Side-chain substitutions in a nanobody modelled against a DUF4369 protein

The target was a DUF4369 domain-containing protein from Bacteroidota.

Target sequence: MKKIVFFSLLASLFVLFHSCRKEDDKVAETIVNVKVQDISGAKQGVTVYMFKKDNGPGTTFFKPFFADKTVVTESNGVATFKLQEVYDLEVINHQSTLYFGVFDNNTPKGHVGVTIEKGQTKSATINLQ

Starting nanobody, numbered sequentially along the chain: EVQLVESGGGVVQPGGSLRLSCAASGFIFKESSMYWYRQAAGIERELIASISSFGLIKYVDSVKGRFTISRDNSENTMYLQMNSLRAEDTGLYYCASNPHFYPPPSEQLLYWGQGTLVTVSS

Backbone model:
């Protein structure tokens, strides 16, 4: 039960609990959903590699070993990247675009760039070649 | 100016251990991926371990289970704990980074330390 703020006697108690309750402490999640598909449809079990903007397509760092995060696609073909931790949020605050790629060894098979906004959910699709 | 300075190399017997350090300056360390490379005589420099700013760690097969990469963002330092050392681990060990700058440069470059020598011999 939340502490009820009432006139004069319990207001400070309920303000303290209200200010500290977990509902008020929640931070909106920063999420990127990346769907992977080819002409036959969505692809489950595909590893999606995430890169900071500076390591994106066309650079010598656009390879699995230089990835910042990886997520494998689920049964619906979607890899969900959760960027919630303070460290992840600090990196996003200095980055406007992240790149997501799929590889066969070091050969890119498709990629997409996503403009990240703190506390928002973005979606993008990689069409395999 | 980006500076990467390795230390902790030396001579060690087979089965021994060494801990390498890489002190970094001139860039935002906590937002940059860090790498260890090594170079044995007569071969190209090889990437052996990486640790991303997001905490993704990777090793090549030849060092898995024996080497541990880590970082201390409060000290701007990366480490390589090397255990169960073998003669084939002998070589120059380099730290490297492709730092994240603000604003980003027109070309992303890999920066290198000077290397620290590890010799594994009887």
């Amino acid at each position: 039960m939340k502490k009820i703020v009432f006139f004069s006697l319990l207001a400070s108690l309920f303000v303290l609990f209200h200010s500290c309750r977990k509902e008020d402490d929640k931070v909106a999640e920063t999420i990127v959903n990346v769907k992977v598909q080819d002409i036959s449809g969505a692809k489950q079990g595909v590893t999606v590699y995430m890169f900071k903007k500076d390591n994106g397509p066309g650079t010598t760092f656009f390879k699995p070993f230089f990835a910042d995060k990886t997520v494998v696609t689920e049964s619906n073909g979607v890899a969900t990247f959760k960027l919630q931790e303070v460290y992840d949020l600090e990196v996003i605050n200095h980055q406007s675009t992240l790149y997501f790629g799929v590889f066969d060894n070091n050969t890119p098979k498709g990629h997409v760039g996503v403009t990240i906004e703190k506390g928002q959910t973005k979606s993008a699709t990689i069409n395999l070649q | 100016e980006v500076q990467l300075v390795e230390s902790g190399g030396g001579v060690v017997q087979p089965g021994g251990s060494l801990r390498l350090s890489c002190a970094a300056s001139g860039f935002i360390f906590k937002e940059s991926s860090m790498y260890w490379y090594r170079q044995a005589a007569g071969i190209e420099r090889e990437l052996i371990a990486s640790i991303s700013s997001f905490g993704l760690i990777k090793y090549v097969d030849s060092v898995k289970g024996r080497f541990t990469i880590s970082r201390d963002n409060s000290e701007n330092t990366m480490y390589l704990q090397m255990n169960s050392l073998r003669a084939e681990d002998t070589g120059l060990y380099y730290c490297a980074s492709n730092p994240h700058f603000y604003p980003p440069p027109s070309e992303q470059l890999l920066y290198w330390g000077q290397g620290t020598l590890v010799t594994v011999s009887s």

All structures and binding outcomes were computed, and none was confirmed by experiment.

In the first trial, the binder carrying Y102L and Q108R showed a large loss of predicted affinity compared with the starting design. In its CDR3 loop, Tyr102 had rested against target His94 and hydrogen-bonded to its backbone, while Gln108 had touched target Asp54 and Phe61. Leucine lacks the tyrosine hydroxyl, but the variant could not be placed reliably, and neither substitution could be blamed alone.

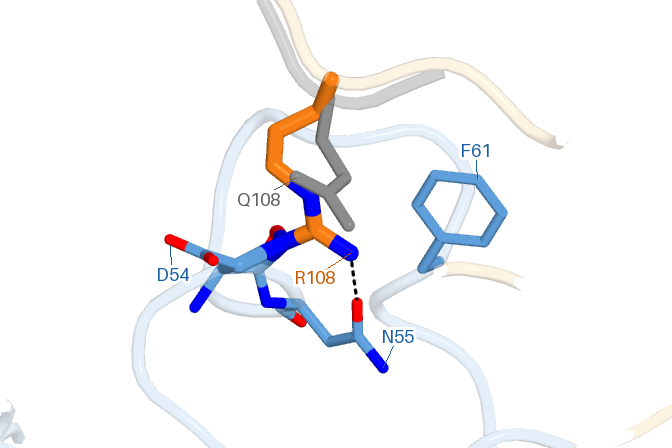
Q108R near target Asp54, Asn55 and Phe61, with the old side chain gray, the new one orange and target residues blue. The close-ups each come from a single predicted structure, whose polar contacts are dashed; the text goes by what most predictions agree on, which may be fewer bonds.

F54H with P104N appeared in the model to leave the binder much worse at binding. Phe54 in CDR2 had nestled among target Met50, Asp68, Lys69, Asp88 and Val91, whereas Pro104 in CDR3 only grazed target Asp54. No dependable complex emerged, although a more polar ring might suit that partly hydrophobic site poorly, and losing proline might loosen the loop.

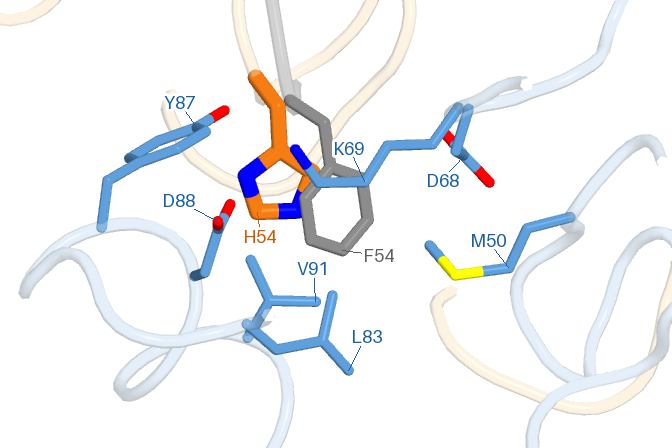
F54H, superimposed among target Met50, Asp68, Lys69, Asp88 and Val91.

When S50V and H100S were made, recognition of the target was predicted to deteriorate. Ser50 in CDR2 had lain against target Phe65, and His100 in CDR3 had touched target Lys52 and hydrogen-bonded to Asp54 and Gln95. Serine was probably too short to span those partners, though the new geometry was uncertain and valine may also have contributed.

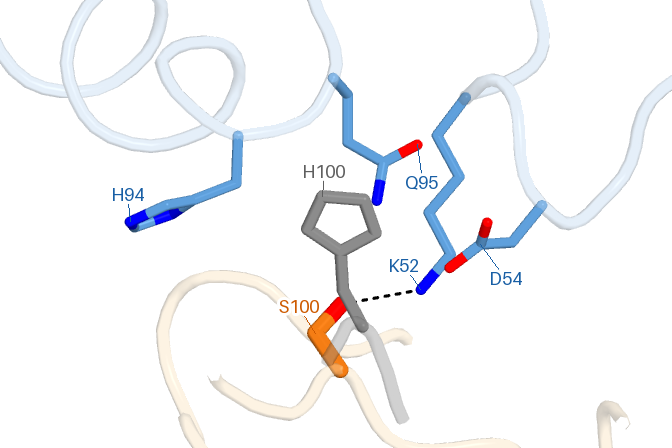
H100S beside target Lys52, Asp54, His94 and Gln95.

The pairing of F54E and N98S was computed to be highly detrimental to binding. It put a carboxylate where the binder's phenyl ring had met target Asp68 and Asp88, inviting repulsion. It also shortened Asn98 in CDR3, which had hydrogen-bonded to target Asn55 and leaned on Phe61. Without a trustworthy structure, both explanations remained inferences.

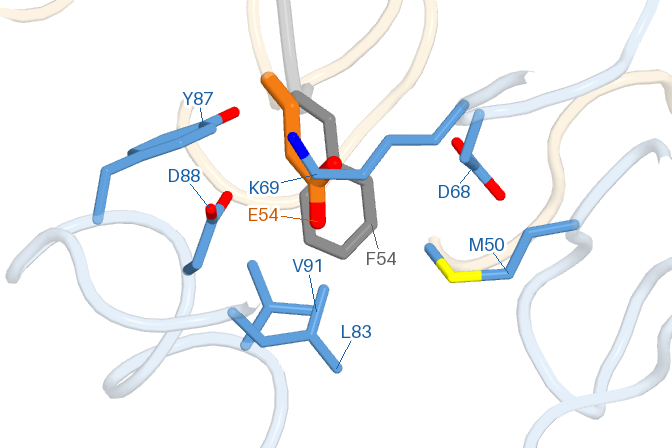
F54E, superimposed among target Met50, Asp68, Asp88 and Val91.

Relative to the starting design, a variant with E31S, Y35K, S53Y and F54W was expected to bind far worse. In CDR1, Glu31 had contacted target Val91 and His94, and Tyr35 had met target Phe66. Ser53 in CDR2 had hydrogen-bonded to target Lys52. Two enlarged neighbours at 53 and 54 may have crowded the interface while lysine removed an aromatic contact, but the binding mode was unresolved.

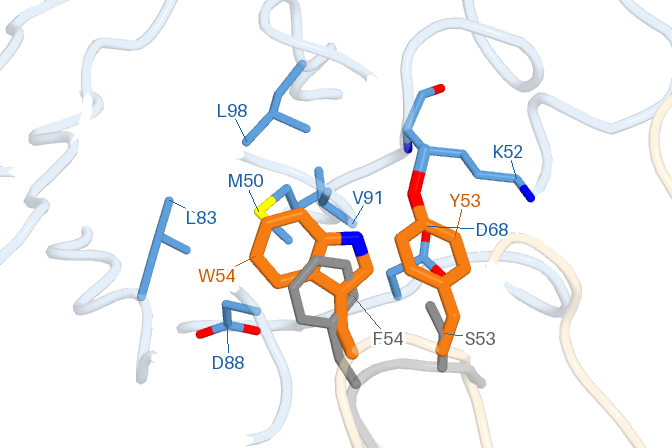
F54W and S53Y near target Met50, Lys52, Asp68 and Val91.

In the N98D variant, the binder's modelled hold on the target was much weaker. Aspartate resembles asparagine in shape, but its side chain is charged and cannot donate a hydrogen bond. Although no reliable arrangement was obtained, this single substitution suggested that the site beside target Asn55 and Phe61 preferred the neutral amide in this background.

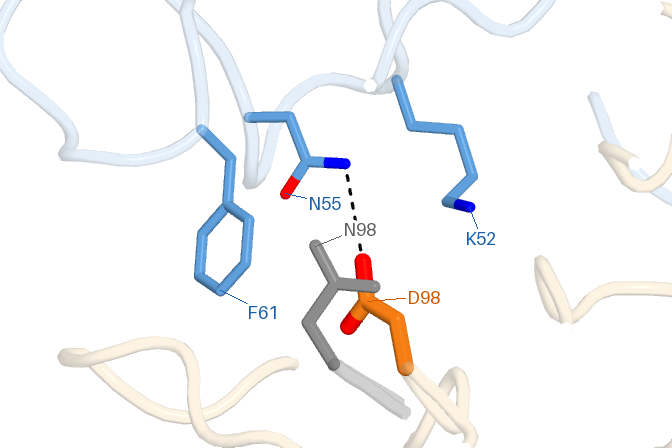
N98D beside target Lys52, Asn55 and Phe61.

The binder carrying L56F and Y102Q showed a loss of predicted affinity. Leu56 in CDR2 had lain along target Ala67, Asp68 and Lys69, where a rigid ring might fit less easily, and glutamine removed the aromatic surface that binder Tyr102 had offered target His94. The new contacts could not be established.

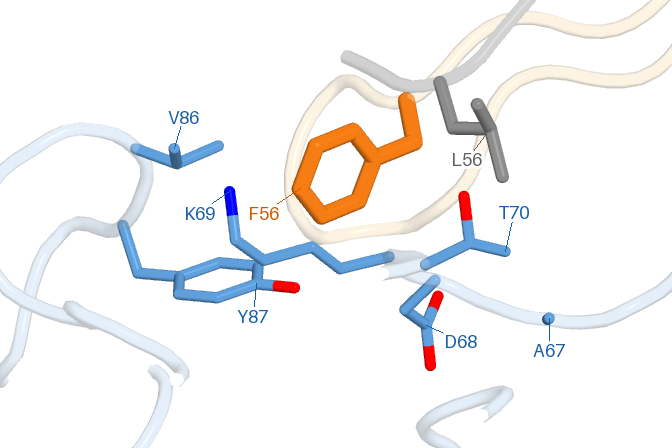
L56F alongside target Ala67, Asp68, Lys69 and Thr70.

Together, K30N, E31L, S33K and Y102Q appeared to leave the modelled binder worse at engaging the target. In CDR1, Lys30 had formed a salt bridge with target Glu90, and Ser33 a hydrogen bond with target Asp68. Losing these and the binder's Tyr102 ring may have outweighed any relief from removing binder Glu31, a like charge near Glu90, though the variant's placement was doubtful.

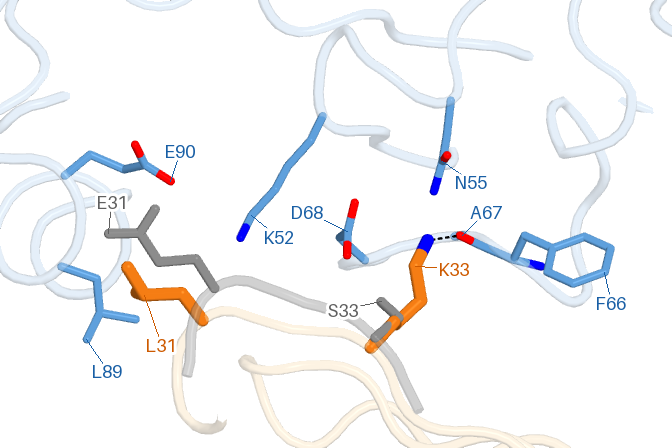
E31L and S33K near target Lys52, Asp68, Leu89 and Glu90.

With L56R and L110D, recognition was predicted to deteriorate sharply. Both exchanged a leucine for a charged residue, one along target Ala67 to Lys69 and the other in CDR3 against target Phe61. Lost hydrophobic packing was a plausible cause, but there was no credible complex to inspect. The starting design remained the current lead.

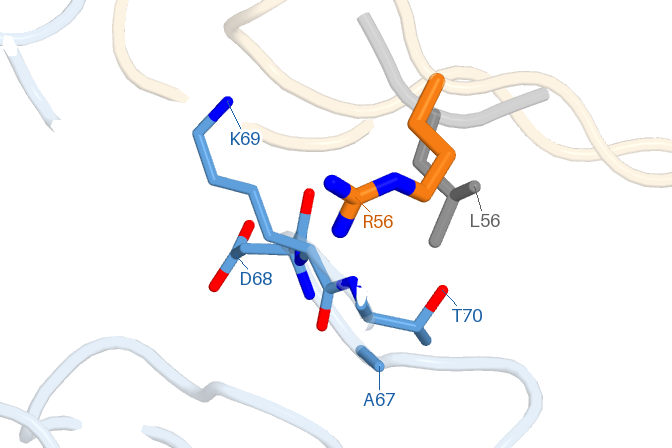
L56R, superimposed beside target Ala67, Asp68, Lys69 and Thr70.

S53L was computed to be beneficial for binding. Binder Ser53 had hydrogen-bonded to target Lys52 and touched Tyr87, whereas leucine settled against target Asp68. Binder Glu31 and Phe54 both gained contact with target Leu89, and Glu31 bonded to the backbone of target Glu90, although Phe54 left Val91. The new packing apparently more than repaid the lost contacts, and this variant became the current lead.

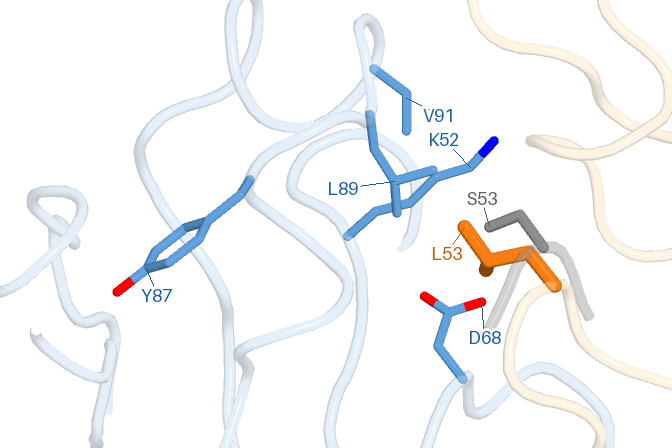
S53L among target Lys52, Asp68, Tyr87, Leu89 and Val91.

Relative to the current lead, S50K with Y59R was expected to bind far worse. Binder Ser50 had been tucked against target Phe65 and bonded to its backbone, while Tyr59, also in CDR2, scarcely reached that residue. A long, charged lysine may not have fitted the serine's space, but the model gave no firm position for either new side chain.

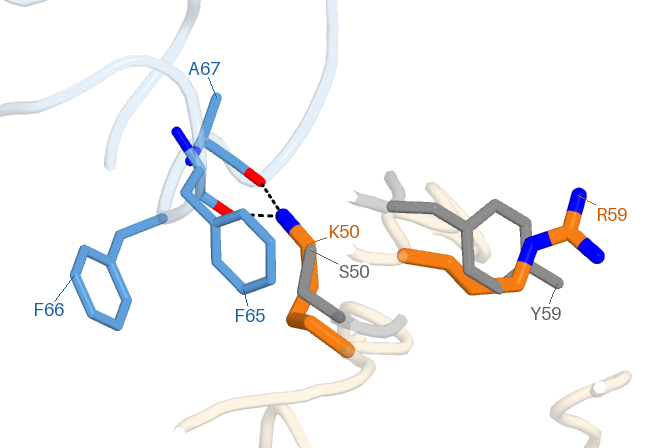
S50K and Y59R near target Phe65, Phe66 and Ala67.

When N98D was added to the Leu53 design, the binder's predicted hold was weaker. Asp98 formed a salt bridge with target Lys52 but gave up the asparagine's hydrogen bond to Asn55 and its contact with Phe61. The ion pair seemed insufficient compensation, even with binder Lys30 now touching target Leu89, and the substitution was not kept.

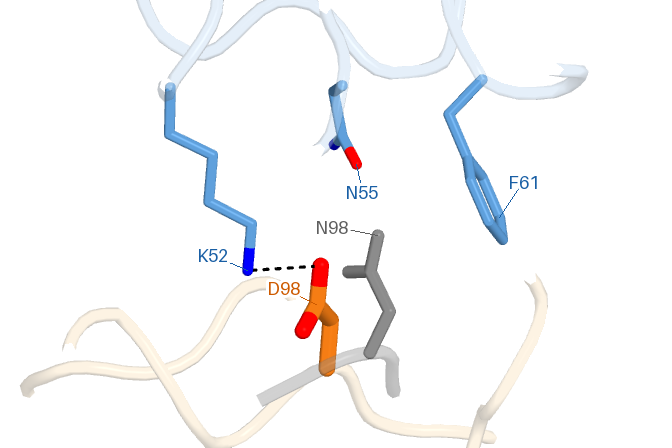
N98D with target Lys52, Asn55 and Phe61.

Compared with the current lead, the binder carrying Y102R and Q108G showed a gain in predicted affinity. Arg102 kept the tyrosine's contact with target His94 and also reached Glu90, while Gly108 exchanged contact with target Phe61 for a main-chain hydrogen bond with Asp54. Binder Pro99 and His100 engaged target Lys52, although His100 lost its bond to Asp54 and binder Glu31 lost contacts too. A cation near Glu90 or a more pliable loop could have helped, and both substitutions were carried forward.

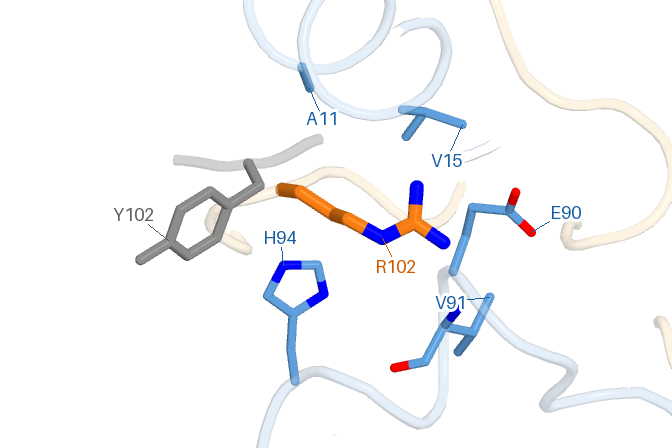
Y102R, superimposed near target Glu90, Val91 and His94.

In the model, N98D with L109R appeared to leave the binder much worse at binding. Asp98 paired with target Lys52 and retained the bond to Asn55, but left Phe61. In CDR3, Leu109 had only brushed Phe61, whereas arginine lay against it and hydrogen-bonded to target Asn55 and the Asp54 backbone. Meanwhile binder Arg102 parted from target Glu90, and Pro104 and Pro105 from Asp54. These mixed changes did not readily explain so large a decline.

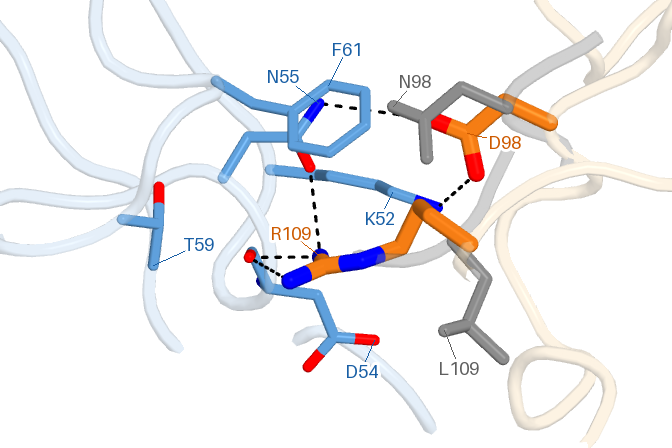
N98D and L109R near target Lys52, Asp54, Asn55 and Phe61.

When E31R, N98D, R102Y and L109R were made together, recognition was predicted to improve. The binder shifted on the target. Arg31 kept the glutamate's contact with target Val91 and added a salt bridge to Glu90 and a hydrogen bond to the Leu89 backbone. Position 102 moved from target Glu90 and His94 to Lys52 and Ile92, Asp98 traded Asn55 and Phe61 for a salt bridge with Lys52, and Arg109 found no lasting partner. Only E31R and R102Y distinguished this variant from the preceding one, so that pair accounted for the reversal, plausibly through better charge matching at Glu90. All four substitutions passed into the current lead.

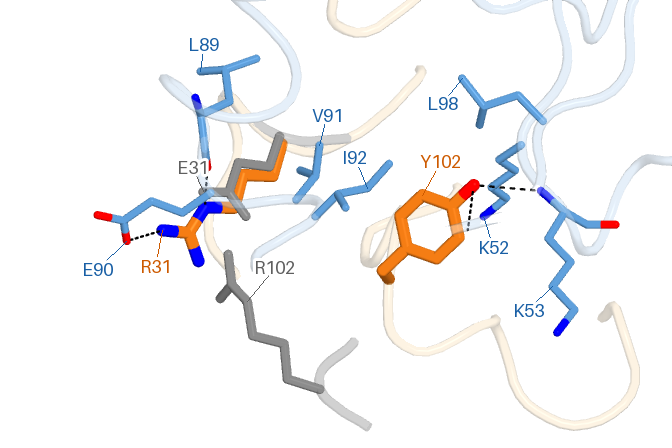
R102Y and E31R, superimposed near target Lys52, Leu89, Glu90, Val91 and Ile92.

In the variant with K58M and G108Q, the binder's computed hold was stronger. Met58 in CDR2 touched target Pro64 and Phe65 as lysine had, and an uncharged side chain may have suited that nonpolar surface better. Neither residue at 108 made a persistent contact, yet elsewhere in CDR3 Phe101 reached target Leu98, and Pro103 and Arg109 engaged target Asp54. The two effects could not be separated, and both substitutions were retained.

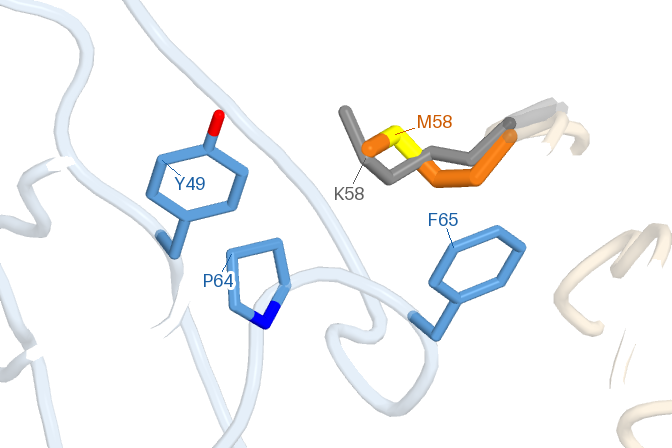
K58M beside target Tyr49, Pro64 and Phe65.

This last variant was the best overall and was predicted to bind far better than the start. It differed by E31R, S53L, K58M, N98D and L109R, positions 102 and 108 having returned to their original residues.

Final sequence: EVQLVESGGGVVQPGGSLRLSCAASGFIFKRSSMYWYRQAAGIERELIASISLFGLIMYVDSVKGRFTISRDNSENTMYLQMNSLRAEDTGLYYCASDPHFYPPPSEQRLYWGQGTLVTVSS

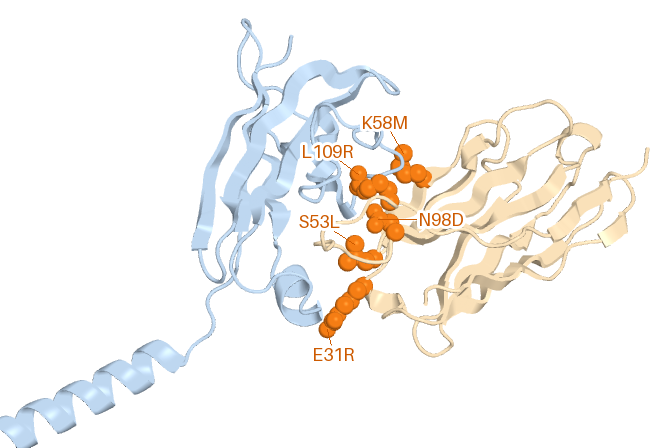
The whole final complex, with the target pale blue, the binder pale orange and side chains that differ from the start as orange spheres.

Overall, the predictions favored largely nonpolar cover for the target's loop phenylalanines: binder Tyr35, Leu47, Met58 and Val60 around Phe65 and Phe66, and Leu110 on Phe61. In CDR2, the preferred design had small serines at 50 and 52 bonding to the target backbone, leucines at 53 and 56 beside target Asp68, and Phe54 reaching the helical target residues Glu85, Val86 and Leu89. Binder Arg31 complemented target Glu90, while in CDR3 the Phe101 ring met target Val91, Ile92 and Leu98, His100 bonded through its backbone to Lys52, and Arg109 bonded to Asp54 and Asn55.

The predictions disfavored variants that replaced binder Phe54, shortened His100 or placed charge at 35, 50, 56 or 110, although each of these changes was tested only in combination. At 102, tyrosine and arginine appeared in improved designs, whereas leucine and glutamine did not. Asp98 was unfavorable both times it was tried alone and was accepted only with Arg31, Tyr102 and Arg109, so its salt bridge to target Lys52 was not in itself a feature that the predictions rewarded.